# Mutating a nanobody against a Sphingomonas toxin

The target, a toxin from Sphingomonas, poses a problem of mixed chemistry. Its site spans helices and a short strand, with hydrophobic side chains lying among acidic and basic ones. A binder has to cover the greasy patches while leaving charged groups either a partner or access to water.

Target sequence: MRLELSREAQADLDDIRDYSVAQFGVPRAIAYLDAVEQAFRRVLDFPEIGAVRPELAGVRSLGCQQHRLFYTVDGETIRIVRILHKAMDVEQWL

Starting nanobody: QVQLVESGGGLVQAEGSLRLSCLVSGDFSGAYLLGWYRQAPGKQREFVARIWKYGVTNYADSVRGRFTISKDNSKKTLYLQMGSLQPEDTAVYYCRLESIRSYWGQGTQVTVSS

A model of the two together, with the target as the first chain:
Amino acid sequence: MRLELSREAQADLDDIRDYSVAQFGVPRAIAYLDAVEQAFRRVLDFPEIGAVRPELAGVRSLGCQQHRLFYTVDGETIRIVRILHKAMDVEQWL
Amino acid sequence: QVQLVESGGGLVQAEGSLRLSCLVSGDFSGAYLLGWYRQAPGKQREFVARIWKYGVTNYADSVRGRFTISKDNSKKTLYLQMGSLQPEDTAVYYCRLESIRSYWGQGTQVTVSS
């Protein structure tokens, strides 16, 4: 399995970093980003770990801290589509 | 406080190989993400490859299967092994380190002749 990030997911990650530094300071922001990497590892190891999102064809989601990873699995590729805060309306942002 | 120095660029014929290195001075252990970007003349800087703190990697589609990113924490060095090089890989290659802010190297020129 290999990992890809969409342009949107990369922007989401940059936003998470910047917000976390501003709100919680450097040590907590780094720990949060470490947790995001561990979530990527879990999906790579177990592609079906995320909950199926029937309203979003082919998309699964996995909780990570206060965010959800939204991803697709196509052959040997896991594509992270978005990383959205749990309070966001999925239909509006996907 | 953090400096990045790329090396290993040069002129190579198509289908050739190069290995880029990026030496980090300063706190390498605090970085959660390291990567390579490139900028061809007249184009915007584009993502090439990244490696996360605990070894997760991802690549741009254009380099997948030809380039390999790696790091050696003890040497504070990031690597890009580039194989099957094509003229469209010609660019200045930049090392990037992410911690509380982004740090960039000065770049190293890679030129692939046909």

All structures here, and all judgments of whether a mutation helps, hurts or leaves binding alone, are computed rather than measured. Each variant is compared with the reference, the best design so far. Numbering runs sequentially along each chain instead of following an antibody scheme, and residues belong to the binder unless identified as the target's.

## I to Y at position 100

Changing I to Y at position 100, in CDR3, is predicted to diminish binding. Isoleucine rests against target V26, while the larger tyrosine also reaches target P27 and I30. The binder shifts, however, and CDR2 loses touch with target F40 and R41. Fitting the ring may cost more elsewhere than it earns locally, so the starting design remains the reference.

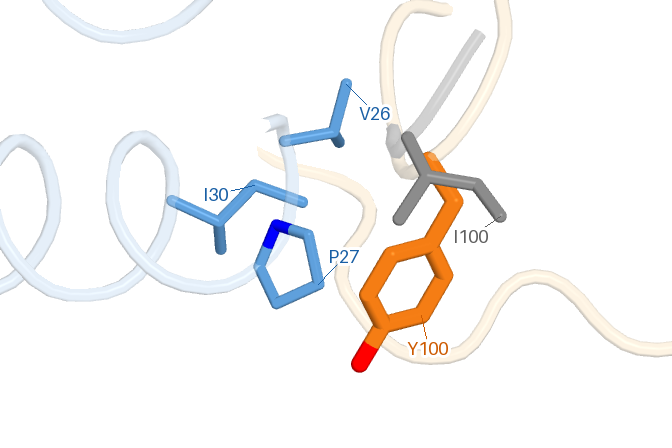
I to Y at position 100, with the old binder overlaid on the new pose, the old side chain gray, the new one orange, and target V26, P27 and I30 blue. Throughout, dashed lines are the polar contacts of just the one model drawn; the discussion ignores those that don't recur across predictions.

## N to D at position 58

N to D at position 58, in CDR2, brings a predicted gain and is carried forward. Asparagine lies against L3 and L5 of the target strand. Aspartate instead contacts target E4 and hydrogen bonds to the backbone of target L5, as R50 now does too. A carboxylate is a good acceptor for a backbone NH, so better anchoring to the strand may outweigh placing one acid near another.

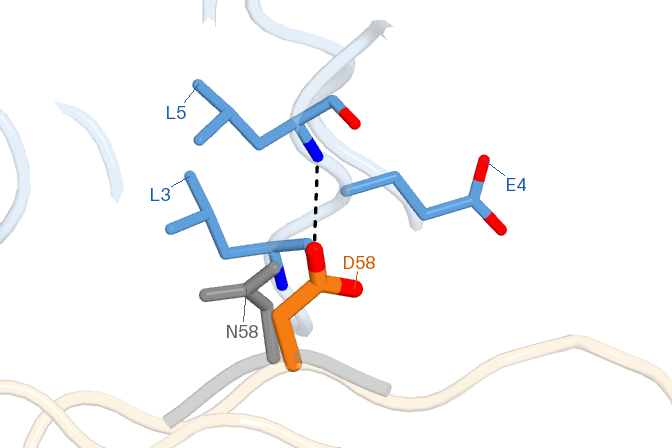
N to D at position 58, beside target L3, E4 and L5.

## W to F at position 52

Replacing W with F at position 52, in CDR2, is predicted to stabilize the complex greatly, and this variant becomes the reference. Both rings sit against target L13, E37 and F40, and D58 gains contact with target L3. Such similar contacts hardly explain so large an effect. Perhaps the smaller, wholly nonpolar ring fits this patch more comfortably.

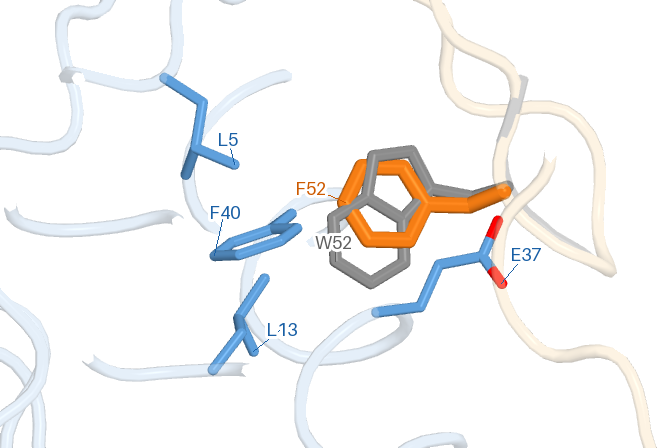
W to F at position 52, among target L5, L13, E37 and F40.

## V to S at position 56

The variant with V to S at position 56, in CDR2, comes out behind in the prediction. Serine keeps the backbone hydrogen bond to target E37 and adds one from its hydroxyl, but gives up valine's contact with target L3. The new bond, which competes with water, apparently cannot repay the lost hydrophobic contact. Valine stays.

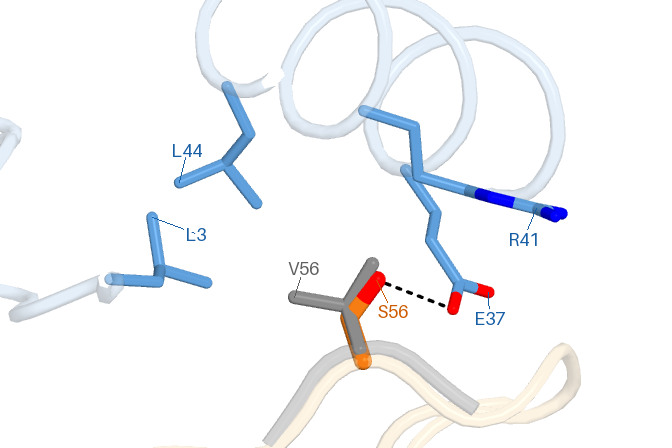
V to S at position 56, with target L3, E37, R41 and L44.

## F to Y at position 52

F to Y at position 52 produces a large predicted loss. The ring still meets target L13, E37 and F40, but R50 loses its hold on target L5, and V56 parts from target L3. The added hydroxyl may be hard to accommodate in this largely nonpolar spot, disturbing the neighboring contacts with the strand.

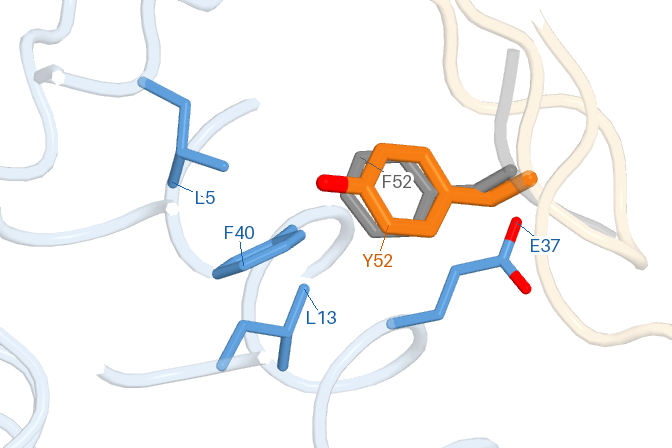
F to Y at position 52, among target L5, L13, E37 and F40.

## L to F at position 33

Mutating L to F at position 33, in CDR1, is predicted to destabilize the complex severely. Leucine only grazes target Q10, whereas phenylalanine presses against it. Meanwhile, the R96 salt bridge to target D14 and the R50 hydrogen bond to target L5 disappear. The extra bulk seems to buy contact at the expense of polar links elsewhere.

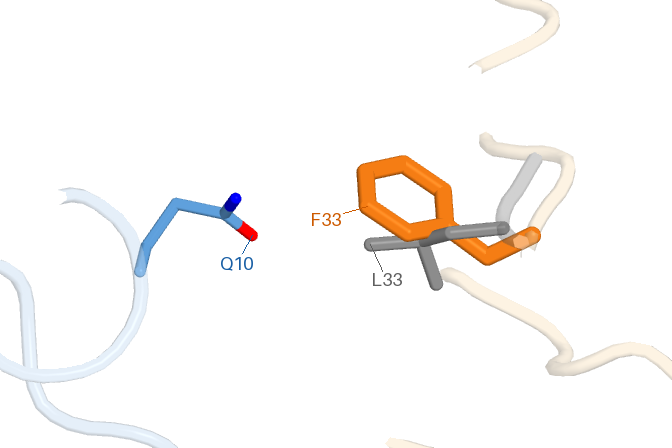
L to F at position 33, next to target Q10.

## L to Y at position 33

With L to Y at position 33, the variant falls far behind in the prediction. Tyrosine trades a marginal contact with target Q10 for an equally faint one with target D14. Y32 loses its hydrogen bond to target R17, and R50 separates from target L5. Both aromatic substitutions suggest that there is little room for a ring here, and leucine is retained.

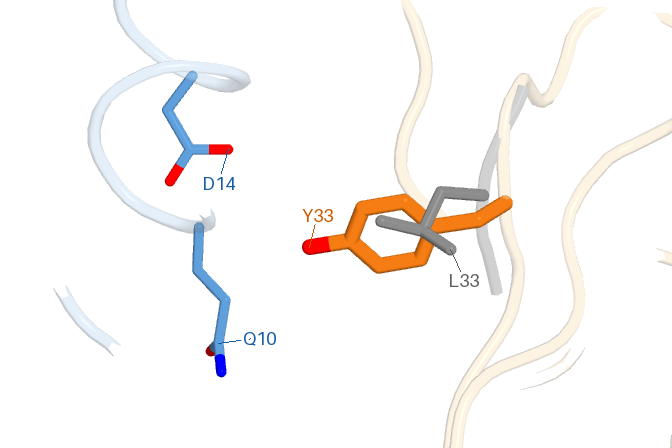
L to Y at position 33, near target Q10 and D14.

## G to P at position 30

G to P at position 30, in CDR1, leaves predicted binding essentially unchanged. Proline settles against target I30, which glycine scarcely reaches. Proline also restricts the backbone, but neither that stiffness nor the added contact yields an evident advantage. The reference keeps glycine.

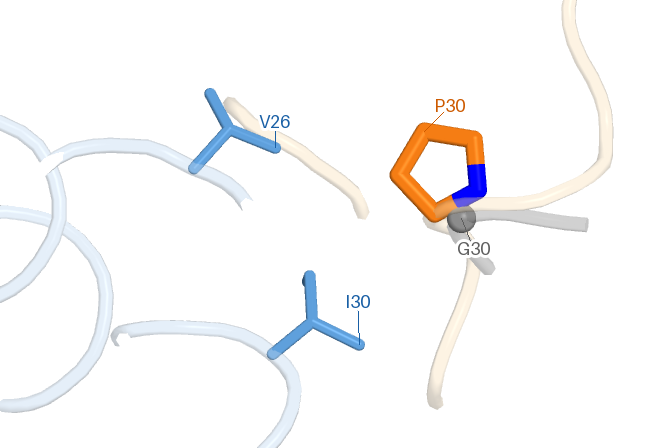
G to P at position 30, with target V26 and I30.

## R to H at position 101

Exchanging R for H at position 101, in CDR3, comes out level in the prediction and is not adopted. Either residue only brushes target R17. Histidine is mostly uncharged at neutral pH, so the positive charge here appears to matter little.

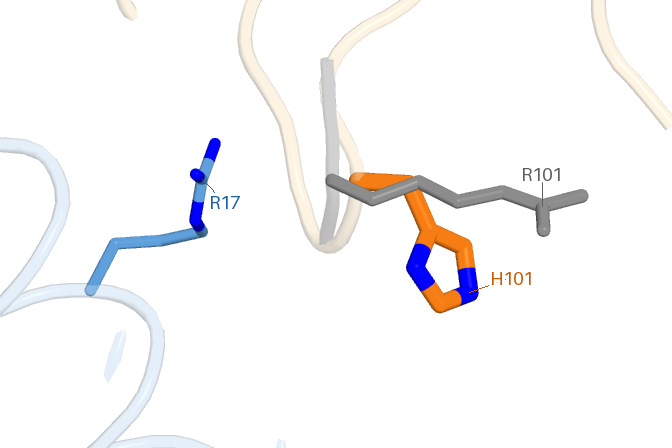
R to H at position 101, near target R17.

## R to H at position 96

A predicted loss follows from R to H at position 96, in CDR3. Arginine forms a salt bridge with target D14, while the shorter histidine finds no lasting partner on the target. The R50 hydrogen bond to target L5 also goes. Arginine's reach and charge probably both count here, and it stays.

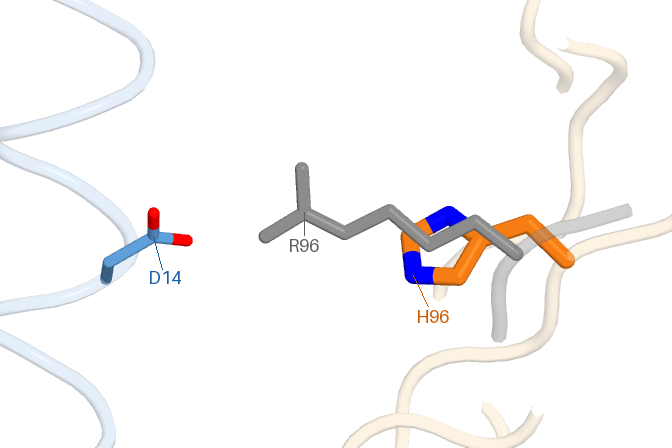
R to H at position 96, with target D14.

## F to N at position 52

F to N at position 52 is predicted to diminish binding sharply. The variant cannot be placed reliably on the target, so its contacts are unknown. A small polar amide is presumably a poor substitute for the ring that covers target L13, E37 and F40. Together with tryptophan and tyrosine, it points to a need for both suitable size and nonpolar character.

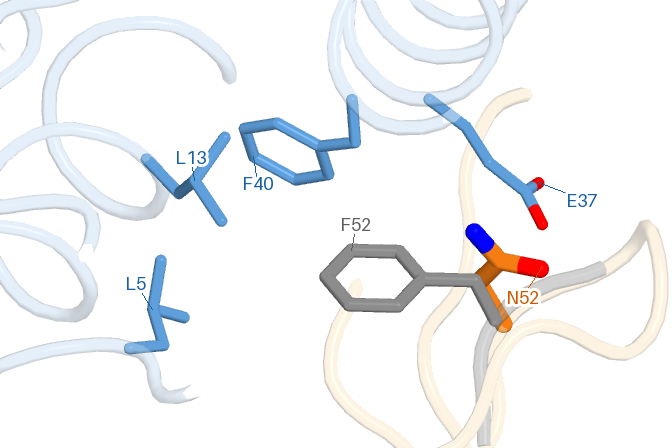
F to N at position 52, with the variant overlaid on the earlier design's pose beside target L5, L13, E37 and F40.

## R to K at position 101

The prediction is about even for R to K at position 101. Lysine preserves the charge and, like arginine, makes only glancing contact with target R17. V56 picks up target L44 without apparent benefit. This side chain seems peripheral, and the reference stands.

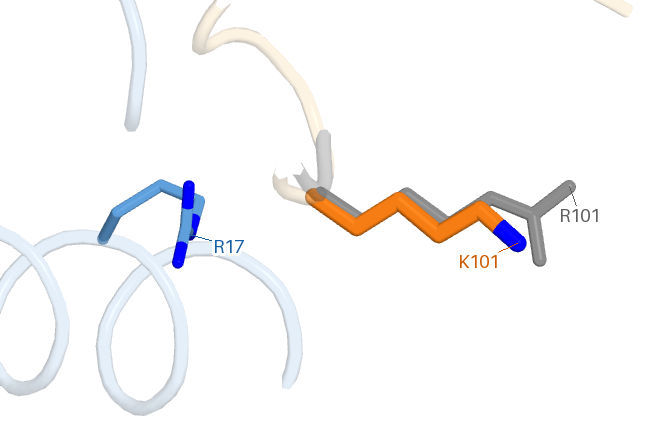
R to K at position 101, near target R17.

## S to Y at position 99

Changing S to Y at position 99, in CDR3, is predicted to boost binding, and the mutation joins the reference. Serine hardly engages target R17. Tyrosine lays its ring against target V26 and I30, and the backbones of Y99 and R101 both hydrogen bond to target R17. The benefit plausibly comes from covering hydrophobic surface while seating the loop against that arginine.

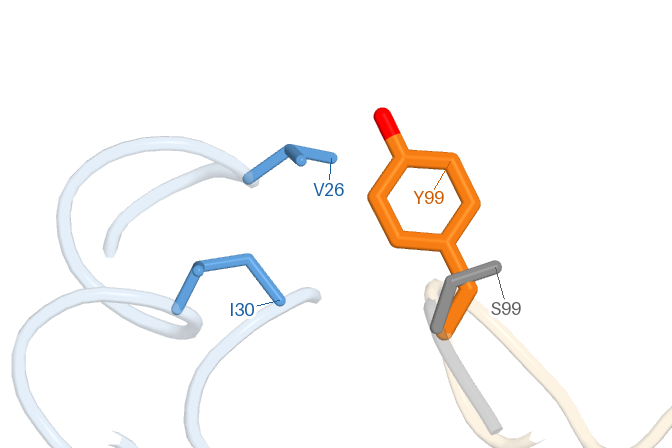
S to Y at position 99, with target V26 and I30.

## I to V at position 100

I to V at position 100 makes no appreciable difference to predicted binding, so isoleucine remains. Valine is one carbon smaller but still reaches target V26, which may be all this position needs to do. The R101 backbone hydrogen bond to target R17 is lost, suggesting that it is dispensable.

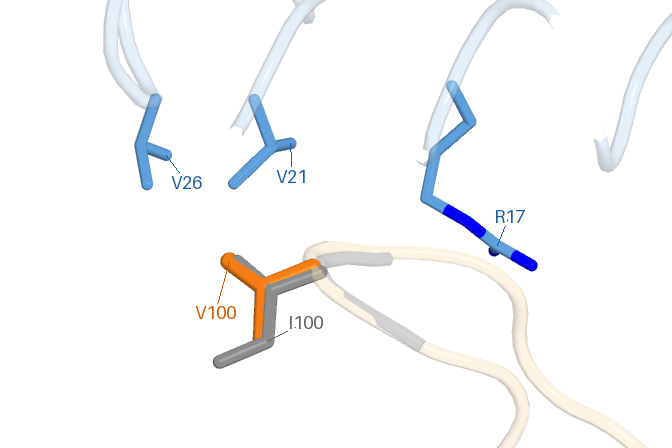
I to V at position 100, with target R17, V21 and V26.

## Y to V at position 32

Y to V at position 32, in CDR1, is predicted to destabilize the complex greatly. Valine keeps the contacts with target I30 and L33, but lacks tyrosine's packing and hydrogen bond with target R17. The backbone bonds from Y99 and R101 to that arginine vanish as well. Tyrosine, which is kept, may hold target R17 where CDR3 can engage it.

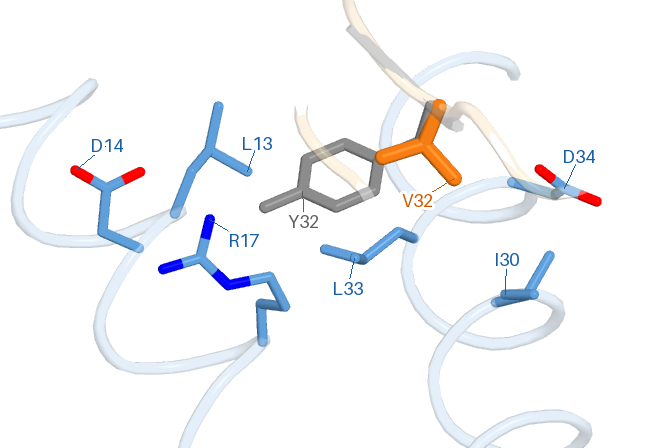
Y to V at position 32, with target residues including R17, I30 and L33.

## Y to Q at position 54

The variant with Y to Q at position 54, in CDR2, roughly ties with the reference in the prediction and is not carried forward. Tyrosine lies against target D34 and E37, with backbone hydrogen bonds to target E37 and R41. Glutamine preserves the interactions with target E37, loses the bond to target R41, and hydrogen bonds to the backbone of target D34. These changes may offset each other.

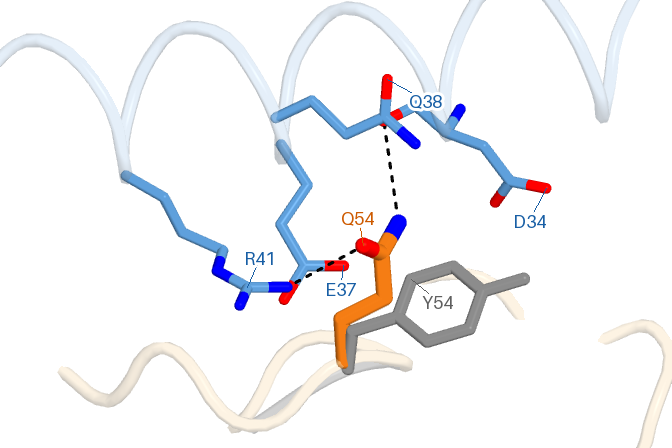
Y to Q at position 54, with target D34, E37, Q38 and R41.

## The resulting design

The best design combines N to D at position 58, W to F at position 52 and S to Y at position 99. It comes out far ahead of the starting nanobody in the prediction, and its interface is modelled with confidence.

Final sequence: QVQLVESGGGLVQAEGSLRLSCLVSGDFSGAYLLGWYRQAPGKQREFVARIFKYGVTDYADSVRGRFTISKDNSKKTLYLQMGSLQPEDTAVYYCRLEYIRSYWGQGTQVTVSS

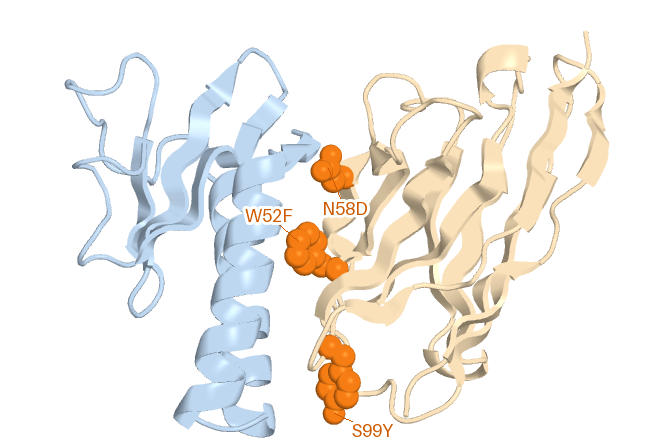
The whole final complex, with the target pale blue, the binder pale orange, and side chains that differ from the start as orange spheres.

## What this target wants from a binder

In CDR2, the predictions favor phenylalanine at position 52 against target L13 and F40, a hydrophobic valine at 56, and aspartate at 58 joining R50 in bonding to the target strand's backbone. Around target R17, they favor tyrosines at 32 and 99, which combine hydrogen bonding with hydrophobic cover. A long, positive side chain at 96 suits target D14, and a compact aliphatic one at 100 suits target V26.

Positions 30, 54 and 101 tolerate the substitutions tried. The predictions argue against aromatic bulk at 33 or 100, a larger or more polar residue at 52, serine at 56, and shorter side chains at 32 or 96. Added contact tends to be favored only when the surrounding hydrogen bonds, salt bridges and overall pose survive it.